The target is the multifunctional methyltransferase subunit TRM112-like protein from Myxobolidae.

Target sequence: MKLLVHNILKSNDPASKIGYPLKLQIDEKTELHINYNANTIKNLLTKIDYGVLCDVSRIAGYDKLPDMLPSPDQQDEEFLKMVHHALLEIDVVEGSLEDPDTGRVYQIHNGIPNMIIEFSHVKF

Starting minibinder sequence: SIEKKIVKKLIKKVPQEPKLKQILDEVLEEASEEDENLFEKIDQKIEKFLKENNPDKSEEELKKLIEQFSAWIYRNLEEVAVEVLSEQ

Backbone model:
């Protein structure tokens, strides 16, 4: 599971009010090579939740992202490459996603989140 | 909506699984502009379809089939999300 997917996923729990962001736990990760495209990353930055990306990138052991999204004129190629790495080149192979409202936990297995309620469990 | 655009692109990526394409087409036909969780609807339709069409399978066998169909959706979500969210 790429961190871009984490950024767009919501809980499927009907009892959840917001179900976003999902709390990420990483048991195993790997790094991928994805060809960099500056325009792709610029466009993604206008639509993702940067704060959520920053938080989960640190959970993944990648702490190069600044805490605050730089203004567009300060988004140089070095910054865009850091965002590219966080969004697209970190792959969560094993772990879990937790609904912050209900505590429902979805499993990530073999890089794929299982968002089916029947396969999930509630903490407690 | 962004999720409608994602589902439309997922349909184009389902070349060899006509049952999954049918499920996605139905989700898209039933979707309104105000629908917020089309992925939940997809997963619900996968469960319903597989339960109805495999009455002789054990609960364990049926769960494996449901997981397999859902996994295809989320495996392809990464590329489709980049395409949709990187537009304009």
């Amino acid at each position: 599971m790429k961190l871009l997917v984490h950024n767009i996923l919501k809980s499927n729990d009907p009892a959840s009010k917001i179900g976003y962001p999902l709390k990420l736990q990483i048991d195993e990760k790997t790094e991928l090579h994805i060809n960099y495209n500056a325009n792709t990353i610029k466009n993604l930055l206008t639509k993702i939740d940067y704060g959520v990306l920053c938080d989960v990138s640190r959970i993944a052991g990648y702490d190069k992202l600044p805490d605050m999204l730089p203004s567009p004129d300060q988004q140089d190629e070095e910054f865009l490459k850091m965002v590219h790495h966080a969004l697209l080149e970190i792959d969560v192979v094993e772990g879990s996603l937790e609904d912050p409202d209900t505590g429902r936990v979805y499993q990530i297995h073999n890089g794929i989140p299982n968002m089916i309620i029947e396969f999930s469990h509630v903490k407690f | 909506s962004i999720e409608k655009k994602i589902v439309k692109k997922l349909i184009k990526k389902v070349p060899q699984e006509p049952k999954l394409k049918q499920i996605l087409d139905e989700v898209l036909e039933e979707a309104s502009e105000e629908d917020e969780n089309l992925f939940e609807k997809i997963d619900q339709k996968i469960e319903k379809f597989l339960k109805e069409n495999n009455p002789d399978k054990s609960e364990e066998e049926l769960k494996k089939l449901i997981e397999q169909f859902s996994a295809w959706i989320y495996r392809n979500l990464e590329e489709v999300a980049v395409e949709v969210l990187s537009e304009q």

All structures and outcomes described here are computed by a model, and none is an experimental measurement.

Round 1 makes the substitution I66→M in binder helix 4, where the isoleucine only grazes target I116. With I66→M in place, predicted binding falls. The methionine packs against target I116 and F119, and binder E47 also reaches F119, while binder E67 loses that contact. The longer side chain may only redistribute the packing around F119, but the contacts do not clearly explain the decline. The starting design remains the parent sequence.

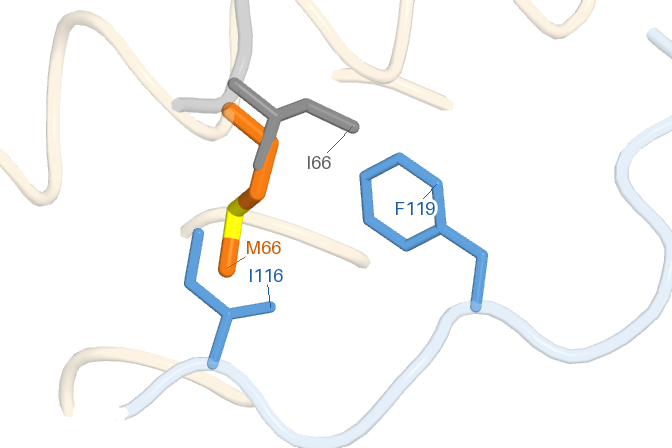
I66→M beside target I116 and F119, with the old side chain in gray, the new one in orange and target residues in blue. Throughout, dashed lines are the polar contacts of just the one model drawn; the discussion ignores those that don't recur across predictions.

Round 2 tests D43→T in binder helix 3, where the aspartate lies at the edge of contact with target N12, M115 and I116. No appreciable effect on affinity is expected. The threonine packs on I116, but so short a side chain probably buries too little surface to matter. The substitution is not kept.

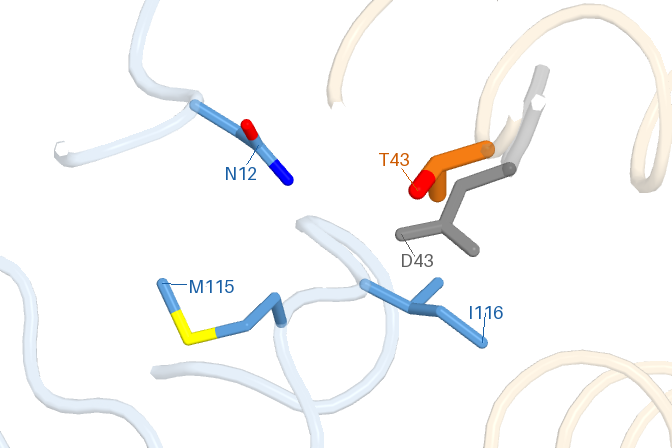
D43→T with target N12, M115 and I116.

Round 3 combines E78→N and E87→S. Binder E78, in helix 4, packs on target K2 and V5 and forms a salt bridge with K2, although it also lies near the like-charged target D91. Binder E87, in the C-terminal tail, makes a backbone hydrogen bond with target K47. In this binder, the pair is predicted to reduce binding. N78 still packs on K2 and hydrogen-bonds to its backbone, but the salt bridge is gone, and S87 has no lasting contact. Binder I66 and L77 gain packing on target F119 and V5, respectively. Either substitution could be responsible, and neither is kept.

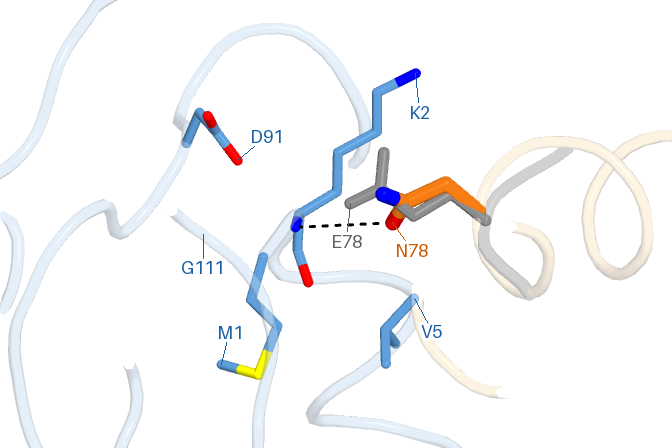
E78→N with target K2, V5 and D91.

Round 4 tests E78→L, replacing the glutamate that pairs with target K2 and rests on V5. When placed in the parent sequence, it shifts predicted binding very unfavorably, and the model no longer places the binder with confidence. Leucine could in principle pack on V5, but it offers no charge or hydrogen bond to K2, which suggests that this site needs a polar partner. The parent sequence is unchanged.

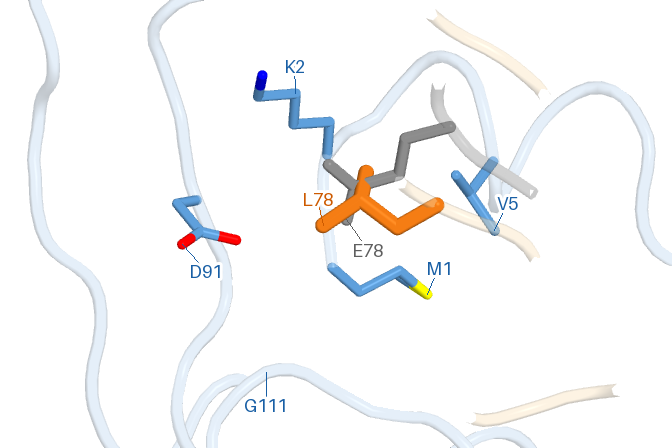
E78→L with target K2, V5 and D91.

Round 5 reverses a charge with K63→E in binder helix 4, where the lysine packs on target F119. The substitution renders the binder neither more nor less potent at binding the target in the model. The glutamate packs on F119 as well, so the contact probably depends on the aliphatic stem that both side chains share. The lysine is retained.

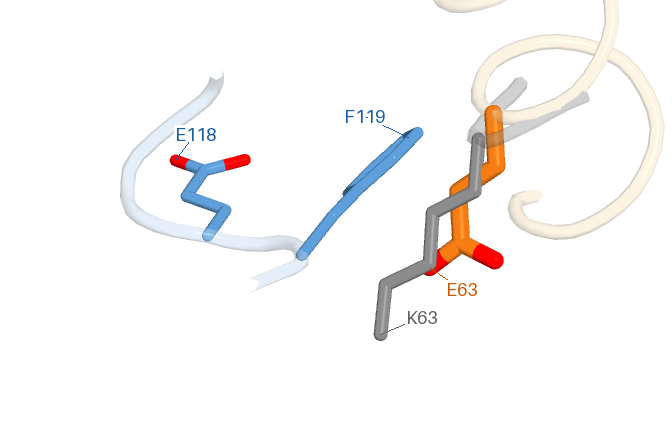
K63→E with target E118 and F119.

Round 6 introduces L85→Q near the end of binder helix 4. The leucine packs on target L44 and K47 and makes a backbone hydrogen bond with K47. With L85→Q in place, predicted binding falls sharply, and no reliable complex emerges. The likely cause is that a polar amide is poorly suited to the nonpolar surface formed by L44 and the stem of K47. The substitution is discarded.

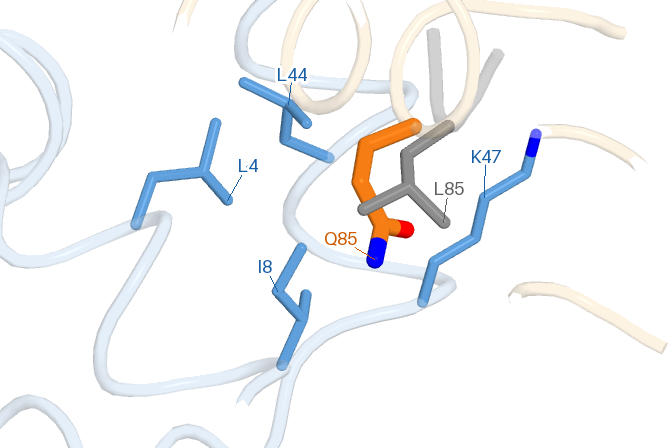
L85→Q with target L4, I8, L44 and K47.

Round 7 tests E78→N alone, again removing the glutamate that contacts target K2 and V5 near D91. The predicted effect on affinity is detrimental. The asparagine packs on K2 and V5 and hydrogen-bonds to the K2 backbone. Binder L77 and A81 gain packing on target V5 and L4, respectively, while binder E67 leaves target F119. A decline like that of round 3 therefore occurs without E87→S. Asparagine fares better than leucine, perhaps because it stays polar, but it appears not to replace the charge and reach of glutamate. E78 is retained.

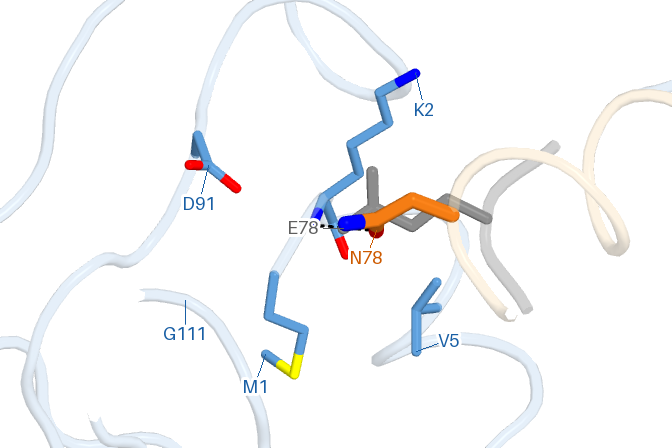
E78→N as a single substitution, with target K2, V5 and D91.

Round 8 pairs N37→L with E78→I. Binder N37, in the loop before helix 3, hydrogen-bonds to target N12, and E78 forms the salt bridge with target K2. In this binder, the two substitutions are predicted to reduce binding greatly, leaving the binding mode unresolved. Each replaces a polar contact with a hydrocarbon side chain. The result is consistent with that of E78→L, so it says little about N37→L alone. Neither is carried forward.

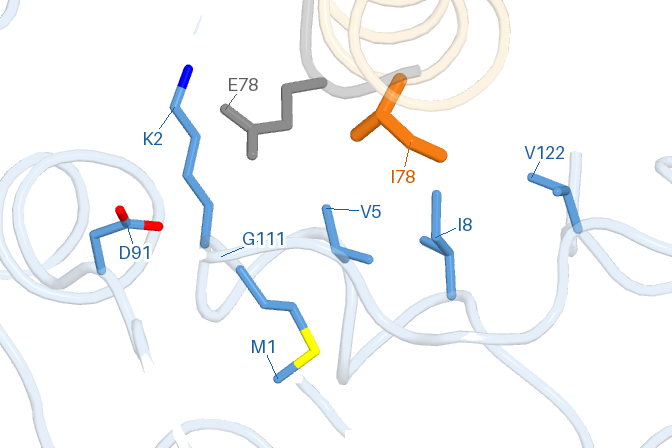
E78→I with target K2, V5, I8 and D91.

Round 9 combines E78→N with V82→W, one turn further along binder helix 4. The glutamate contacts target K2 and V5, and the valine packs on target L4. When placed in the parent sequence, the pair shifts computed binding strongly in the unfavorable direction, and no dependable docking is found. Because E78→N alone costs less, the additional loss points to V82→W, at least in this combination. The indole is probably too large for the space against L4. Both are dropped.

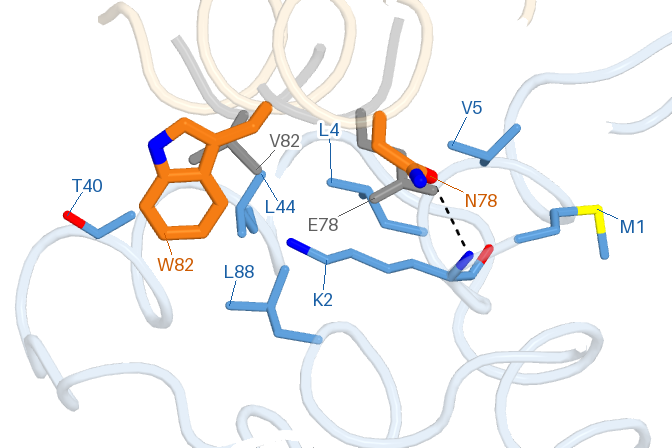
E78→N and V82→W with target K2, L4, V5, T40 and L44.

Round 10 makes N37→Y and S70→M. Binder N37 hydrogen-bonds to target N12, and binder S70, in helix 4, packs on target I116. The pair renders the binder much less potent at binding the target in the prediction, and its position on the target becomes uncertain. Both side chains grow larger and less polar, so crowding or the loss of the N12 hydrogen bond could be at fault. Their contributions cannot be separated, and the parent sequence stands.

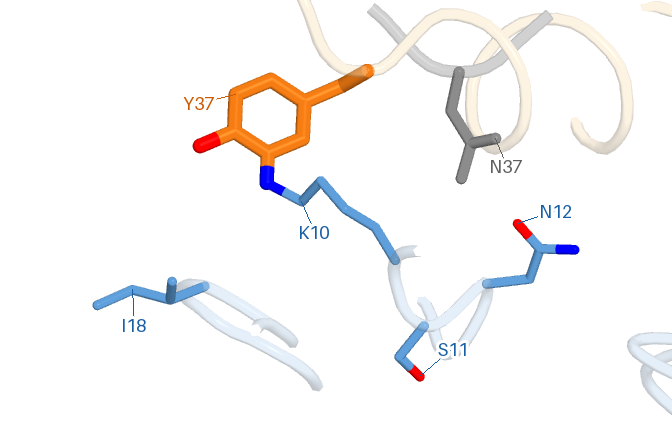
N37→Y with target K10, S11 and N12.

Round 11 tests Y74→S in the middle of binder helix 4, where the tyrosine packs on target L9, P113 and M115. With Y74→S in place, predicted binding falls steeply, and the model cannot settle on a complex. Serine keeps a hydroxyl but lacks the ring that spans these nonpolar residues, so it probably leaves a gap at the center of the interface. The tyrosine stays.

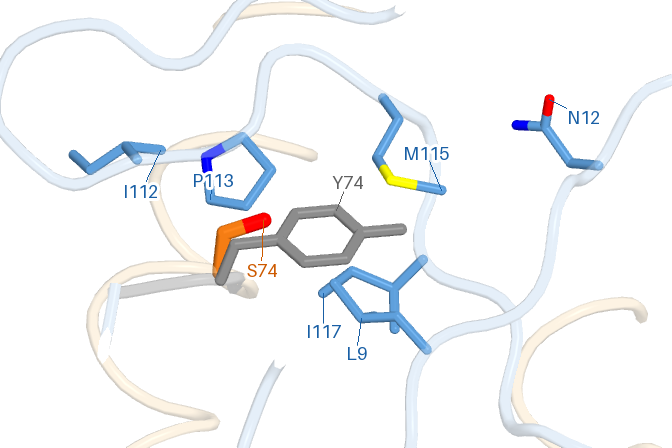
Y74→S with target L9, N12, P113 and M115.

Round 12 alters the binder's C-terminus with S86→N and Q88→K. The serine packs on target T40 and makes a backbone hydrogen bond with target N43, while the glutamine only brushes target N43 and K47. The expected effect on affinity is detrimental. N86 still packs on T40 and hydrogen-bonds to N43, although the backbone bond is no longer seen, and K88 remains marginally in contact with K47. The altered bond or the added positive charge near K47 might account for the decline. Neither substitution is kept.

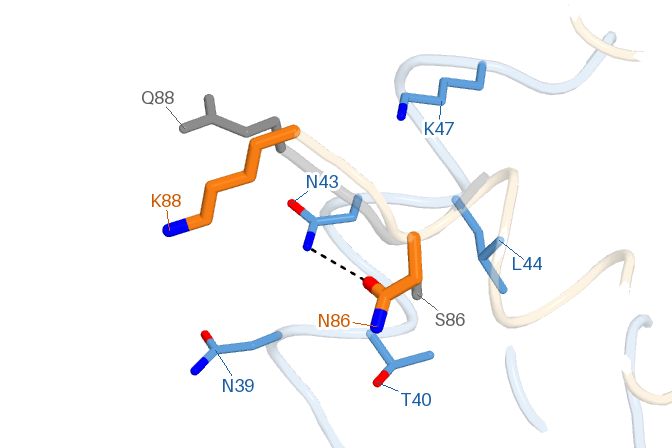
S86→N and Q88→K with target T40, N43 and K47.

Round 13 tests D43→M in binder helix 3, replacing the aspartate that makes only glancing contact with target N12, M115 and I116. In this binder, D43→M is predicted to boost binding greatly. The methionine packs on I116. Binder E40 gains a backbone hydrogen bond with target N12 and packing on P14, and binder Y74 gains a hydrogen bond to N12, while binder E67 and S70 lose their packing on target F119 and I116, respectively. Threonine also removes the charge and touches I116, with no predicted benefit, so the gain probably comes from a longer nonpolar side chain that fills the space and seats the neighboring residues better. This design becomes the parent sequence.

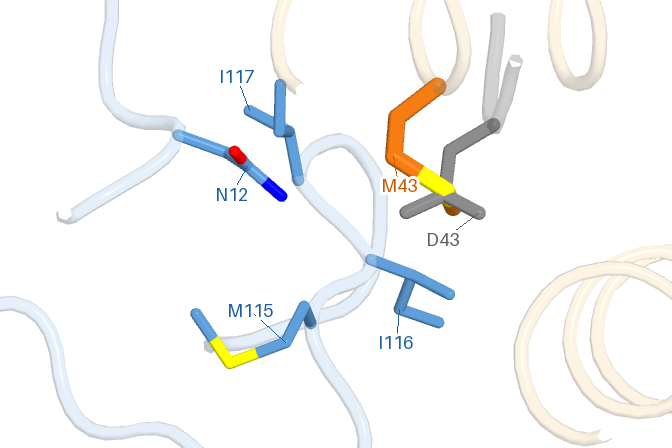
D43→M with target N12, M115, I116 and I117.

Round 14 combines E40→R and S70→N. Binder E40, in helix 3, packs on target N12 and P14 and makes a backbone hydrogen bond with N12, while S70 now only skims target N114, M115 and I116. When placed in the parent sequence, the pair favorably shifts predicted binding. R40 keeps the packing and backbone bond with N12 and adds hydrogen bonds to the backbone of target N12 and D13. N70 hydrogen-bonds to the backbone of target P113 and M115 and packs on N114 and I116. Elsewhere, binder N37 bonds to the target S11 backbone, binder E47 and A71 pack on target I116 and I112, respectively, and Y74 loses its bond to N12. Both new side chains plausibly help by satisfying exposed loop backbone, although neither is tested alone. Both join M43 in the new parent sequence.

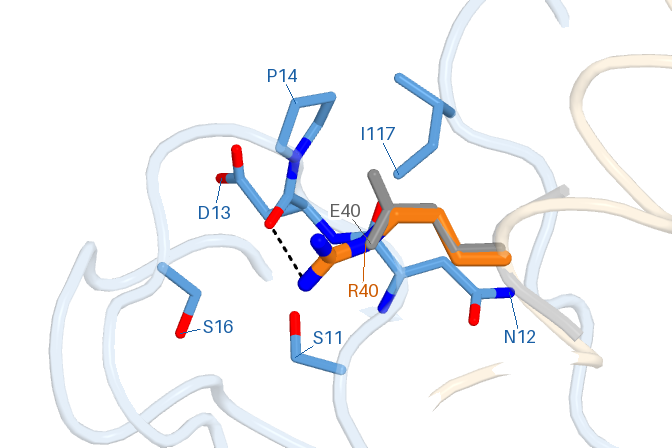
E40→R with target S11, N12, D13 and P14.

Round 15 makes E47→A in binder helix 3. In the current parent sequence, the glutamate packs on target I116 and E118 and hydrogen-bonds to the backbone of I117 and E118. The substitution renders the binder less potent at binding the target, according to the model. The alanine packs on target F119, and binder K51 reaches target F124, but R40 loses its backbone bond with target N12 and binder A81 leaves target L4. The glutamate's hydrogen bonds, which alanine cannot make, apparently outweigh any repulsion from E118. E47 is retained.

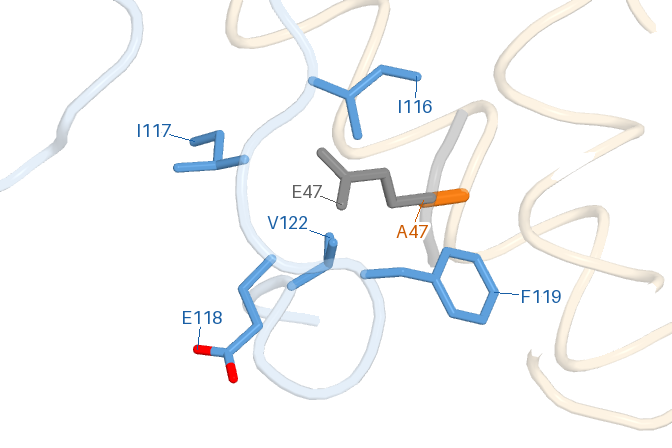
E47→A with target I116, I117, E118 and F119.

Round 16 tests Y74→F, removing only the hydroxyl from the binder ring that packs on target L9, P113 and M115. With Y74→F in place, predicted binding falls. The phenylalanine keeps the same packing partners, but binder E36 and R40 lose their backbone bonds with target K10 and N12, respectively, and M43 leaves target I116. Binder N37 gains a bond to N12, and binder E47 and E59 pack on target F119. The milder loss than with serine suggests that the ring does most of the work. The hydroxyl may help to position the binder, but it makes no steady hydrogen bond in the parent sequence, so its role is uncertain. The substitution is not kept.

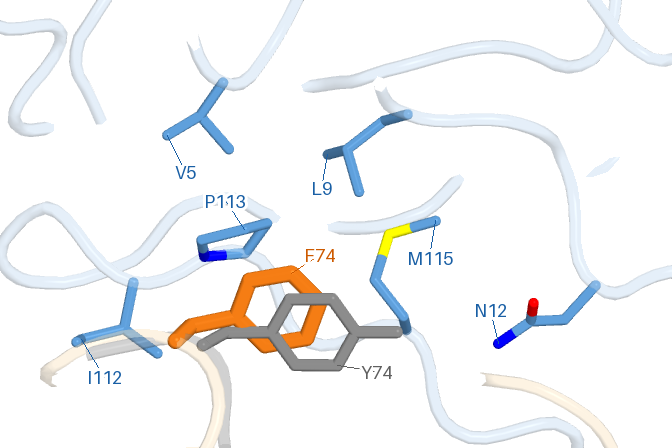
Y74→F with target L9, N12, P113 and M115.

The best design overall comes from round 14 and carries E40→R, D43→M and S70→N. It is predicted to bind far better than the starting design, with a confidently modelled interface.

Final minibinder sequence: SIEKKIVKKLIKKVPQEPKLKQILDEVLEEASEEDENLFRKIMQKIEKFLKENNPDKSEEELKKLIEQFNAWIYRNLEEVAVEVLSEQ

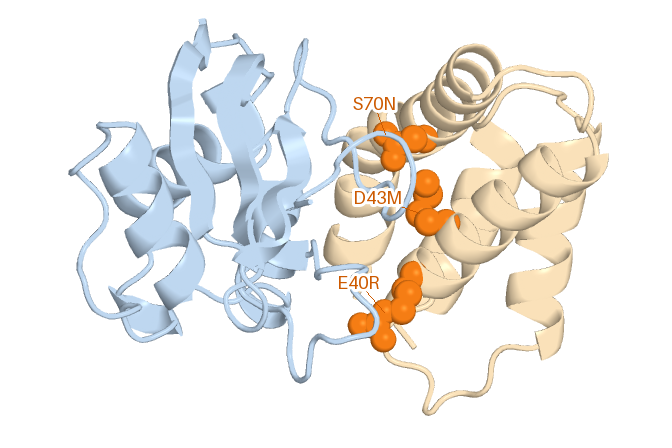
The final complex, with the target in pale blue, the binder in pale orange and the side chains that differ from the start as orange spheres.

For this target, the predictions favor nonpolar packing along binder helix 4, together with hydrogen bonds to the backbone of the target's loops. Binder position 74 calls for an aromatic ring, preferably tyrosine, against target L9, P113 and M115. Position 85 favors leucine near target L44 and K47, and position 82 appears to need a compact side chain against target L4. The largest predicted gain comes from methionine at position 43, against target I116.

Among polar residues, the predictions favor arginine at binder position 40 and asparagine at 70, tested as a pair, facing the backbone of target N12 and D13 and of P113 and M115, respectively. Glutamate is preferred at 47, by the backbone of target I117 and E118, and at 78, by target K2 and V5, although the K2 salt bridge is not seen in the final model. Position 63 accepts either charge.

The predictions disfavor a nonpolar residue at binder position 78, a polar one at 85, a bulky one at 82, a small one at 47 or 74, and methionine at 66. Replacing binder N37 or altering the C-terminus also fares poorly, but those substitutions are tested only in combination. A nearby like charge is not sufficient reason to remove a residue, as binder E47 and E78 both show.